# Substitutions in a nanobody against an SbtR-like regulator domain

The surface this nanobody covers is a helical face and an adjoining loop, where acidic side chains lie among small hydrophobic patches. It belongs to a transcriptional regulator SbtR-like C-terminal domain-containing protein from the Terrabacteria group.

Target sequence: MLIASEGLPHAALARWVDFFVDFLVTKHGLAEVSPSNDPAFKSLHSYFLDRLVPICAQLLEAAASAGEILPDTDPTELLRGIGNLCIGAENNPRYNARRMVRLLIAGLSRQ

Starting nanobody: DVQLQASGGGSVQAGGSLRLSCVASQNVSSFLSIGWYRQVPGSQRERVALIYKDKIRYAGSVEGRFTISRDNAKNSIYLQMNNLKPEDSAVYYCRALDSHIYWGQGTQVTVSS

Predicted complex (target, then binder):
Amino acid sequence: MLIASEGLPHAALARWVDFFVDFLVTKHGLAEVSPSNDPAFKSLHSYFLDRLVPICAQLLEAAASAGEILPDTDPTELLRGIGNLCIGAENNPRYNARRMVRLLIAGLSRQ
Amino acid sequence: DVQLQASGGGSVQAGGSLRLSCVASQNVSSFLSIGWYRQVPGSQRERVALIYKDKIRYAGSVEGRFTISRDNAKNSIYLQMNNLKPEDSAVYYCRALDSHIYWGQGTQVTVSS
Repeated sequence: MLIASEGLPHAALARWVDFFVDFLVTKHGLAEVSPSNDPAFKSLHSYFLDRLVPICAQLLEAAASAGEILPDTDPTELLRGIGNLCIGAENNPRYNARRMVRLLIAGLSRQ
Repeated sequence: DVQLQASGGGSVQAGGSLRLSCVASQNVSSFLSIGWYRQVPGSQRERVALIYKDKIRYAGSVEGRFTISRDNAKNSIYLQMNNLKPEDSAVYYCRALDSHIYWGQGTQVTVSS
């Protein structure tokens, strides 16, 4: 589905991030409805993020290598920032987290 | 926290050679990518040579003149720079990427005509 596409690496990153936002909104909403300190929930969340960081790193490196973004974007900090931008989006119709994330990703482009 | 220490810069006449070294605080094969960037004042950092998933890539301007190599036993990478030109003058930085980006301190390379 992803991302090993030969197209523009920055666009591939943006498409992947849209998928990540979809996951965050769904998963975040489930956590709010059924809050739990259940270790299984923590393990699943950590497992999913651990799988995402390497993919994000590869997409970032591809875009930087193509000269589309600066080589200064930390993969873990980017995913954390996207997650923070998604907080509260489900319960606030005036807040468009996806638009904010798309602005963040567009802002990575080289000057 | 990963630390990278770059060294080996200096001044050389055009046509000369230098060898840069970068020592990491951990195994250099553990990174998704590791390599060399350079920066001229007022410009952005540009890629010089990169080891990414064990494949080597060079900027077109240095291909055939520069060689990147790795010594896992010493946690080090090297950049052998031959046939140096004045336009190669810059601060050279070692950079590594895994789940985070790490930059070394720069080492100045100056090539005079």

All structures and binding effects here are computed rather than measured. Numbering is sequential along each chain and follows no antibody scheme.

In the starting model, the binder's S33, Y52, R95 and L97 surround target E61, while CDR3 residues 99 to 101 run along target D72 to T76. Each trial modifies the parent, meaning the best design so far.

## Trial 1: Y52I, K53N and I101T

Following Y52I, K53N and I101T, the target is predicted to be bound better than by the parent. In CDR2, I52 keeps the tyrosine's packing against target E61, while N53 gives up the lysine's contacts with target Q58. In CDR3, T101 preserves a backbone hydrogen bond to target D74 and adds a bond to the target's T73 backbone. Isoleucine has no hydroxyl for this, so threonine may explain the gain, though its effect is not isolated. All three substitutions carry forward.

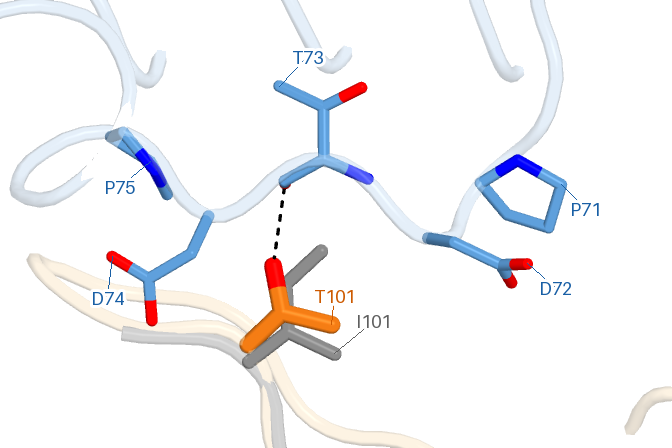
I101T, with the old side chain gray, the new one orange and target residues P71 to P75 blue. Only one of the repeated predictions is pictured each time, with dashes for its possible hydrogen bonds; the discussion ignores those that don't recur across predictions.

## Trial 2: D98M and H100Y

The sequence containing D98M and H100Y is predicted to bind far more loosely. In the parent's CDR3, D98 only grazes target A57 and P75, whereas H100 hydrogen-bonds to target D74 and rests against T76. The variant cannot be placed reliably, so its contacts are unknown, but tyrosine may be too long to reproduce that bond.

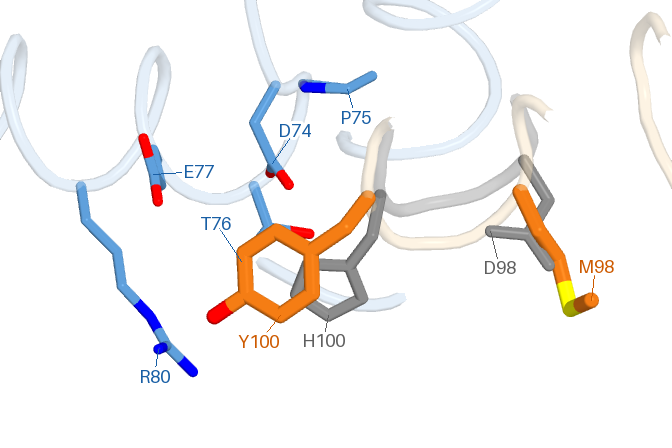
H100Y and D98M, overlaid on the parent's pose near target D74, T76 and R80.

## Trial 3: R57H and H100R

The R57H and H100R variant's modelled binding falls far below the parent's. Two hydrogen bonds are at stake, from CDR2 R57 to the target's S65 backbone and from binder H100 to target D74. Arginine might seem a natural partner for aspartate, yet no dependable complex emerges. Shape may matter more than charge here, although R57H could also be responsible.

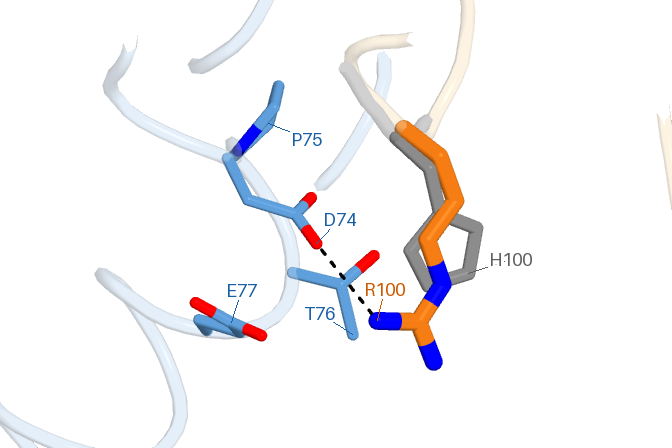
H100R beside target residues D74 to E77.

## Trial 4: L97F and S99G

For L97F and S99G, the computed binding verdict is strongly unfavorable. The parent's L97 fits against target E61 and P75, and its S99 uses its backbone to bond to target T76. The new contacts are uncertain, but phenylalanine could crowd the first site, while glycine could make CDR3 too flexible at the second.

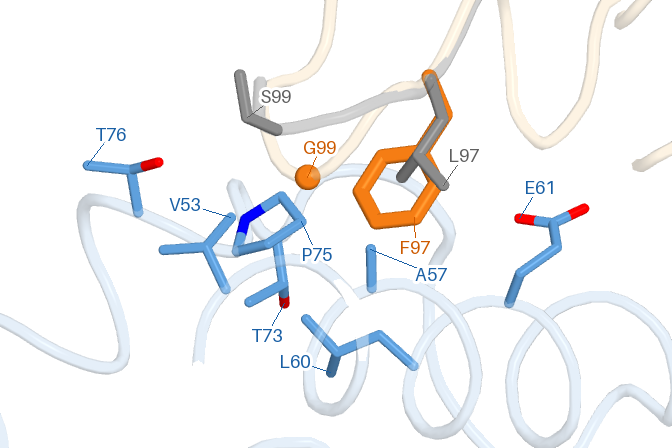
L97F and S99G on the parent's pose, with target E61, P75 and T76.

## Trial 5: D98Q and H100I

Following D98Q and H100I, the target is expected to be bound much less well. Glutamine lengthens a binder side chain that had little contact, and isoleucine cannot supply histidine's hydrogen bond to target D74. Placing a hydrocarbon beside that carboxylate is a plausible cost, though there is no trustworthy pose to confirm it.

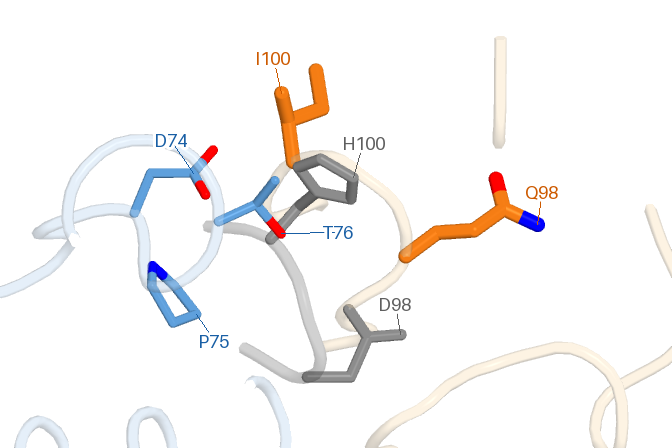
H100I and D98Q with target D74, P75 and T76.

## Trial 6: H100Y and T101Y

The sequence containing H100Y and T101Y binds far more loosely in the prediction. The parent's side chains here bond to target D74 and the T73 backbone, respectively. The variant's position is unresolved, but two adjacent tyrosines may be too bulky to follow the target loop so closely.

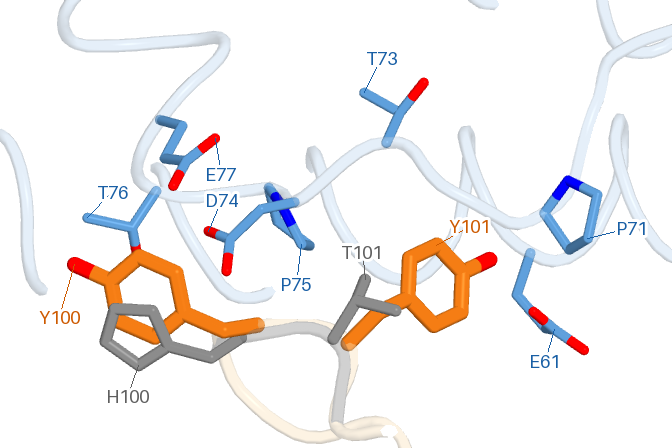
T101Y and H100Y, superimposed on the parent's pose along target T73 to E77.

## Trial 7: L50W, R95I and H100K

The L50W, R95I and H100K variant is predicted to underperform the parent by a wide margin. The parent's L50, in CDR2, only brushes target E61 and S65. Its R95, in CDR3, forms a salt bridge with target E61 and a hydrogen bond to the P71 backbone, and isoleucine can make neither. Without a credible pose, that loss cannot be separated from tryptophan's bulk or the replacement of histidine beside target D74.

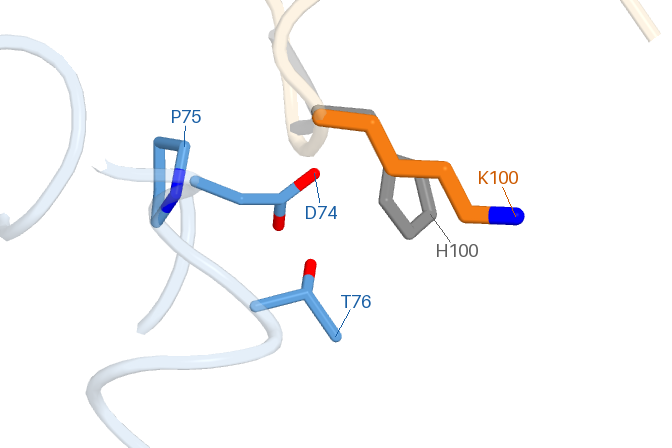
H100K on the parent's pose, next to target D74, P75 and T76.

## Trial 8: R95G and D98E

Looking at R95G and D98E, the predicted binding verdict is very unfavorable. Glycine removes the side chain linking target E61 and P71, while glutamate extends a negative charge near an acidic surface. No clear arrangement is found, but the result again suggests that the binder depends on R95.

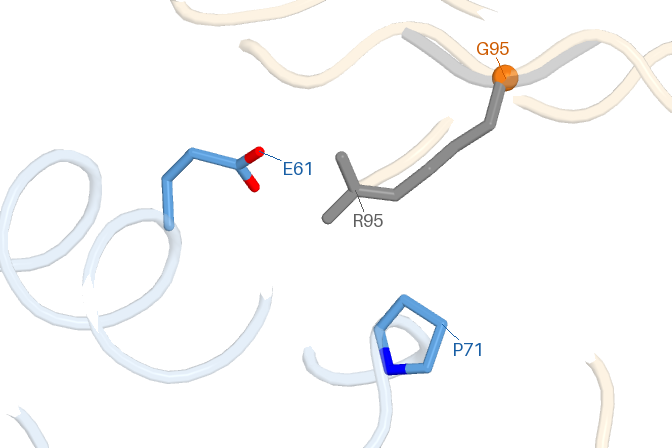
R95G, overlaid on the parent's pose with target E61 and P71.

## Trial 9: D98E and S99L

Following D98E and S99L, modelled binding is far worse than the parent's. Binder D98 hardly meets the target, and S99 bonds to target T76 through backbone atoms that leucine also has. The variant has no reliable pose, and the old contacts do not explain the loss.

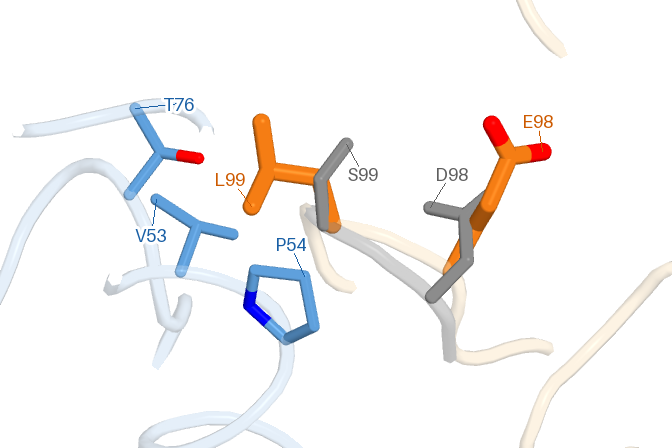
S99L and D98E on the parent's pose, with target V53, P54 and T76.

## Trial 10: D98N and S99R

The sequence containing D98N and S99R is predicted to bind more tightly. Binder R99 retains the backbone bonds to target T76, lies against V53 and reaches D50 to form a salt bridge. Arginine seems well suited, offering a hydrocarbon stem to the valine and a positive tip to the aspartate.

Binder N98 remains at the fringe of the interface, though removing its negative charge may also help. Elsewhere, target D72 gains a salt bridge from framework R45 and packing from framework W103. Both substitutions join the parent.

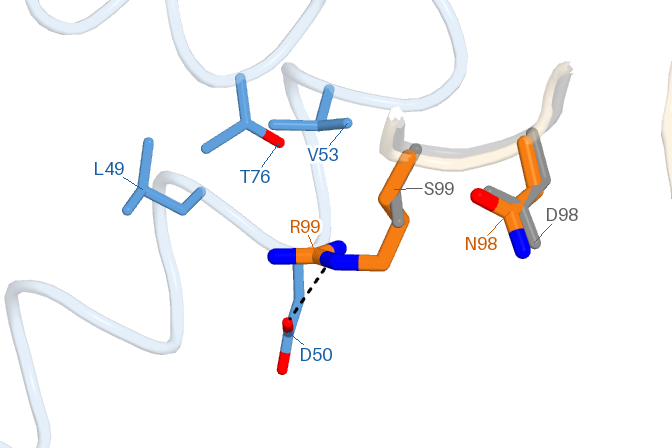
S99R and D98N with target L49, D50, V53 and T76.

## Trial 11: L32N and R99L

The L32N and R99L variant's computed binding trails the new parent's by a long way. In CDR1, polar asparagine replaces a leucine that sits against target A57 and Q58. In CDR3, leucine cannot maintain the salt bridge to target D50. Either loss could matter, and the new contacts remain undetermined.

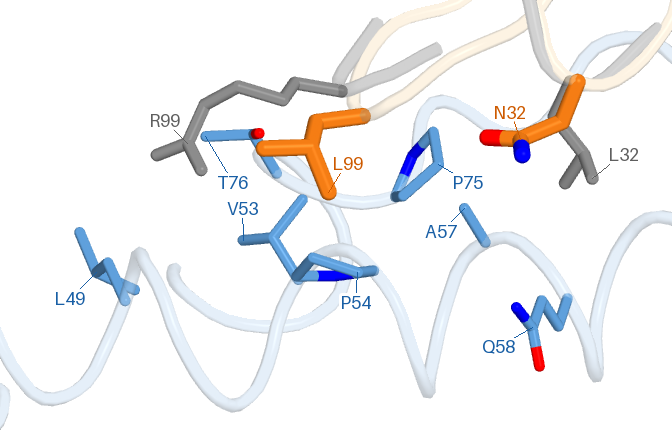
R99L and L32N, superimposed on the parent's pose near target V53, A57 and Q58.

## Trial 12: S33G, R95H and L97V

For S33G, R95H and L97V, the modelled binding verdict is sharply unfavorable. All three parent residues contact target E61. Glycine lacks the CDR1 serine's hydrogen-bonding hydroxyl, histidine is shorter than arginine and usually neutral, and valine has less reach than leucine. Together they probably dismantle the glutamate's surroundings, although the model is too uncertain to show how.

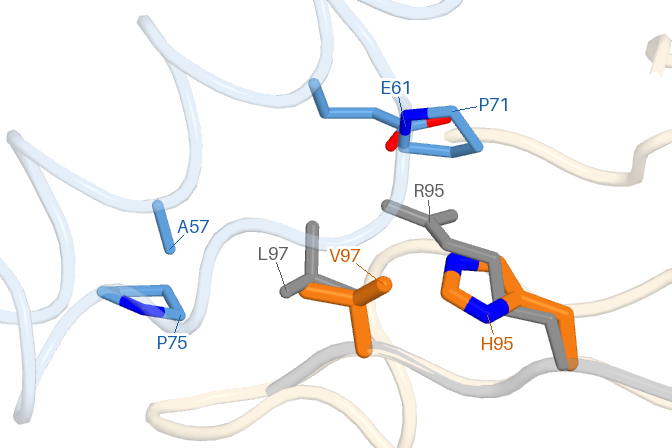
L97V and R95H on the parent's pose, with target A57, E61, P71 and P75.

## Trial 13: S33N and N98H

Following S33N and N98H, the target is predicted to be bound far less well. Asparagine can donate a hydrogen bond, but may not fit where binder S33 meets target E61. Histidine adds bulk where binder N98 skims target A57 and P75. With no convincing pose, crowding is only a possibility.

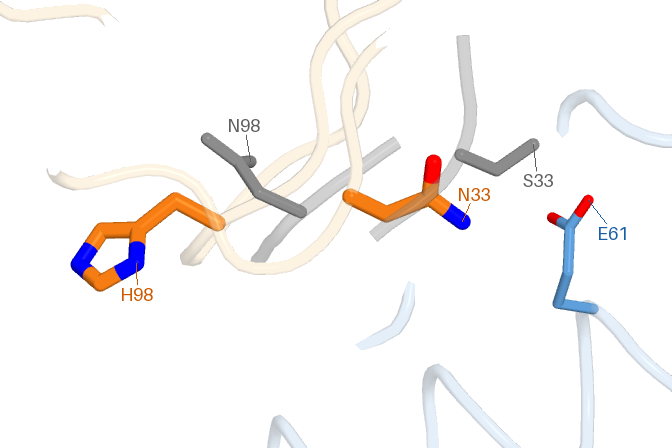
S33N and N98H, shown with target E61.

## Trial 14: R95S and R99W

The sequence containing R95S and R99W is expected to bind much more loosely. The parent's two arginines pair with target E61 and D50, and neither replacement is charged. The variant's placement is unclear, but losing both salt bridges plausibly outweighs any packing that tryptophan could offer target V53.

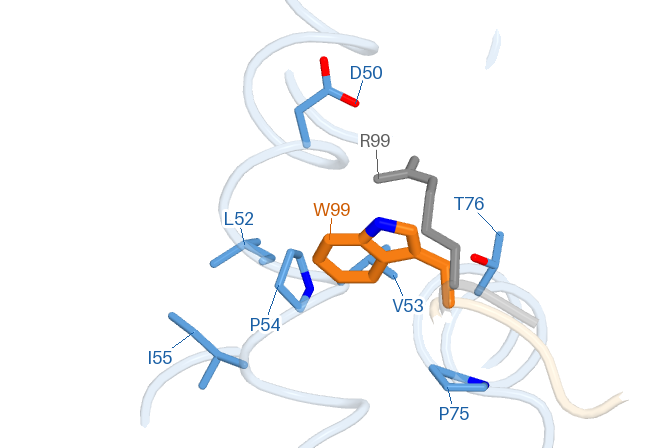
R99W, overlaid on the parent's pose near target D50, V53 and T76.

## Trial 15: S33G, L50F and L97E

The S33G, L50F and L97E variant greatly underperforms the parent in predicted binding. The binder loses a hydroxyl that bonds to target E61 and gains a ring at the lightly engaged position 50. Glutamate also replaces the leucine lying against target E61 and P75. Repulsion between the acids is a reasonable inference, though no dependable structure supports it.

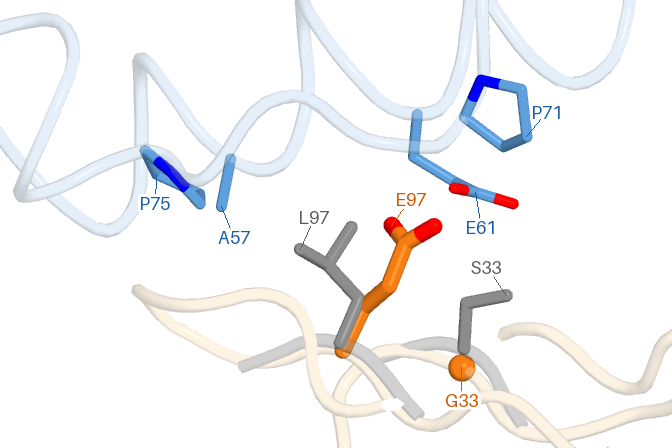
L97E and S33G on the parent's pose, beside target A57, E61, P71 and P75.

## Trial 16: L50Y, L97G and R99M

Looking at L50Y, L97G and R99M, the computed binding verdict is heavily unfavorable. Glycine removes the side chain covering target E61 and P75, methionine lacks arginine's charge for target D50, and tyrosine adds bulk near target S65. The new contacts cannot be established, and any of these changes may contribute.

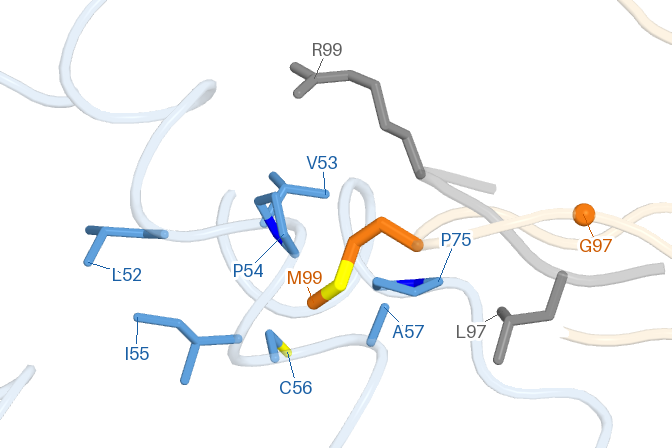
R99M and L97G, superimposed on the parent's pose with target V53, A57 and P75.

## The resulting design

The best design comes from trial 10 and carries Y52I, K53N, D98N, S99R and I101T. It is predicted to bind far better than the starting nanobody, with moderate confidence in the modelled interface.

Final sequence: DVQLQASGGGSVQAGGSLRLSCVASQNVSSFLSIGWYRQVPGSQRERVALIINDKIRYAGSVEGRFTISRDNAKNSIYLQMNNLKPEDSAVYYCRALNRHTYWGQGTQVTVSS

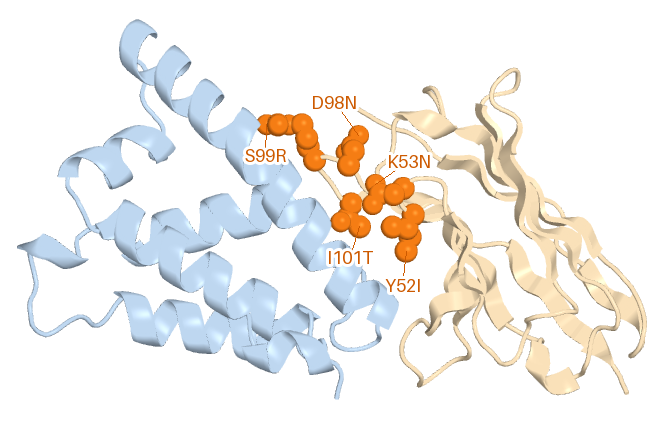
The whole final complex, with the target pale blue, the binder pale orange and the side chains that differ from the start as orange spheres.

## What this target wants from a binder

The predictions favor a CDR3 that meets the target's acids with well-placed charges and hydrogen bonds: arginine at 95 for target E61, arginine at 99 for target D50, histidine at 100 for target D74, and threonine at 101 for the target's T73 backbone. They also favor keeping the binder's small hydroxyl at 33 and its leucines at 32 and 97. The framework extends the modelled interface, with Y37 and W103 on target P71, R45 paired with target D72, Q44 bonded to target R110, and R47 against target S65.

The predictions disfavor variants that replace binder R95, L97 or H100, put aromatic rings at 50, place hydrophobic side chains at 99, or go larger than asparagine at 98. Because every trial combines substitutions, these preferences are inferred from groups of changes, and none is established for a single position.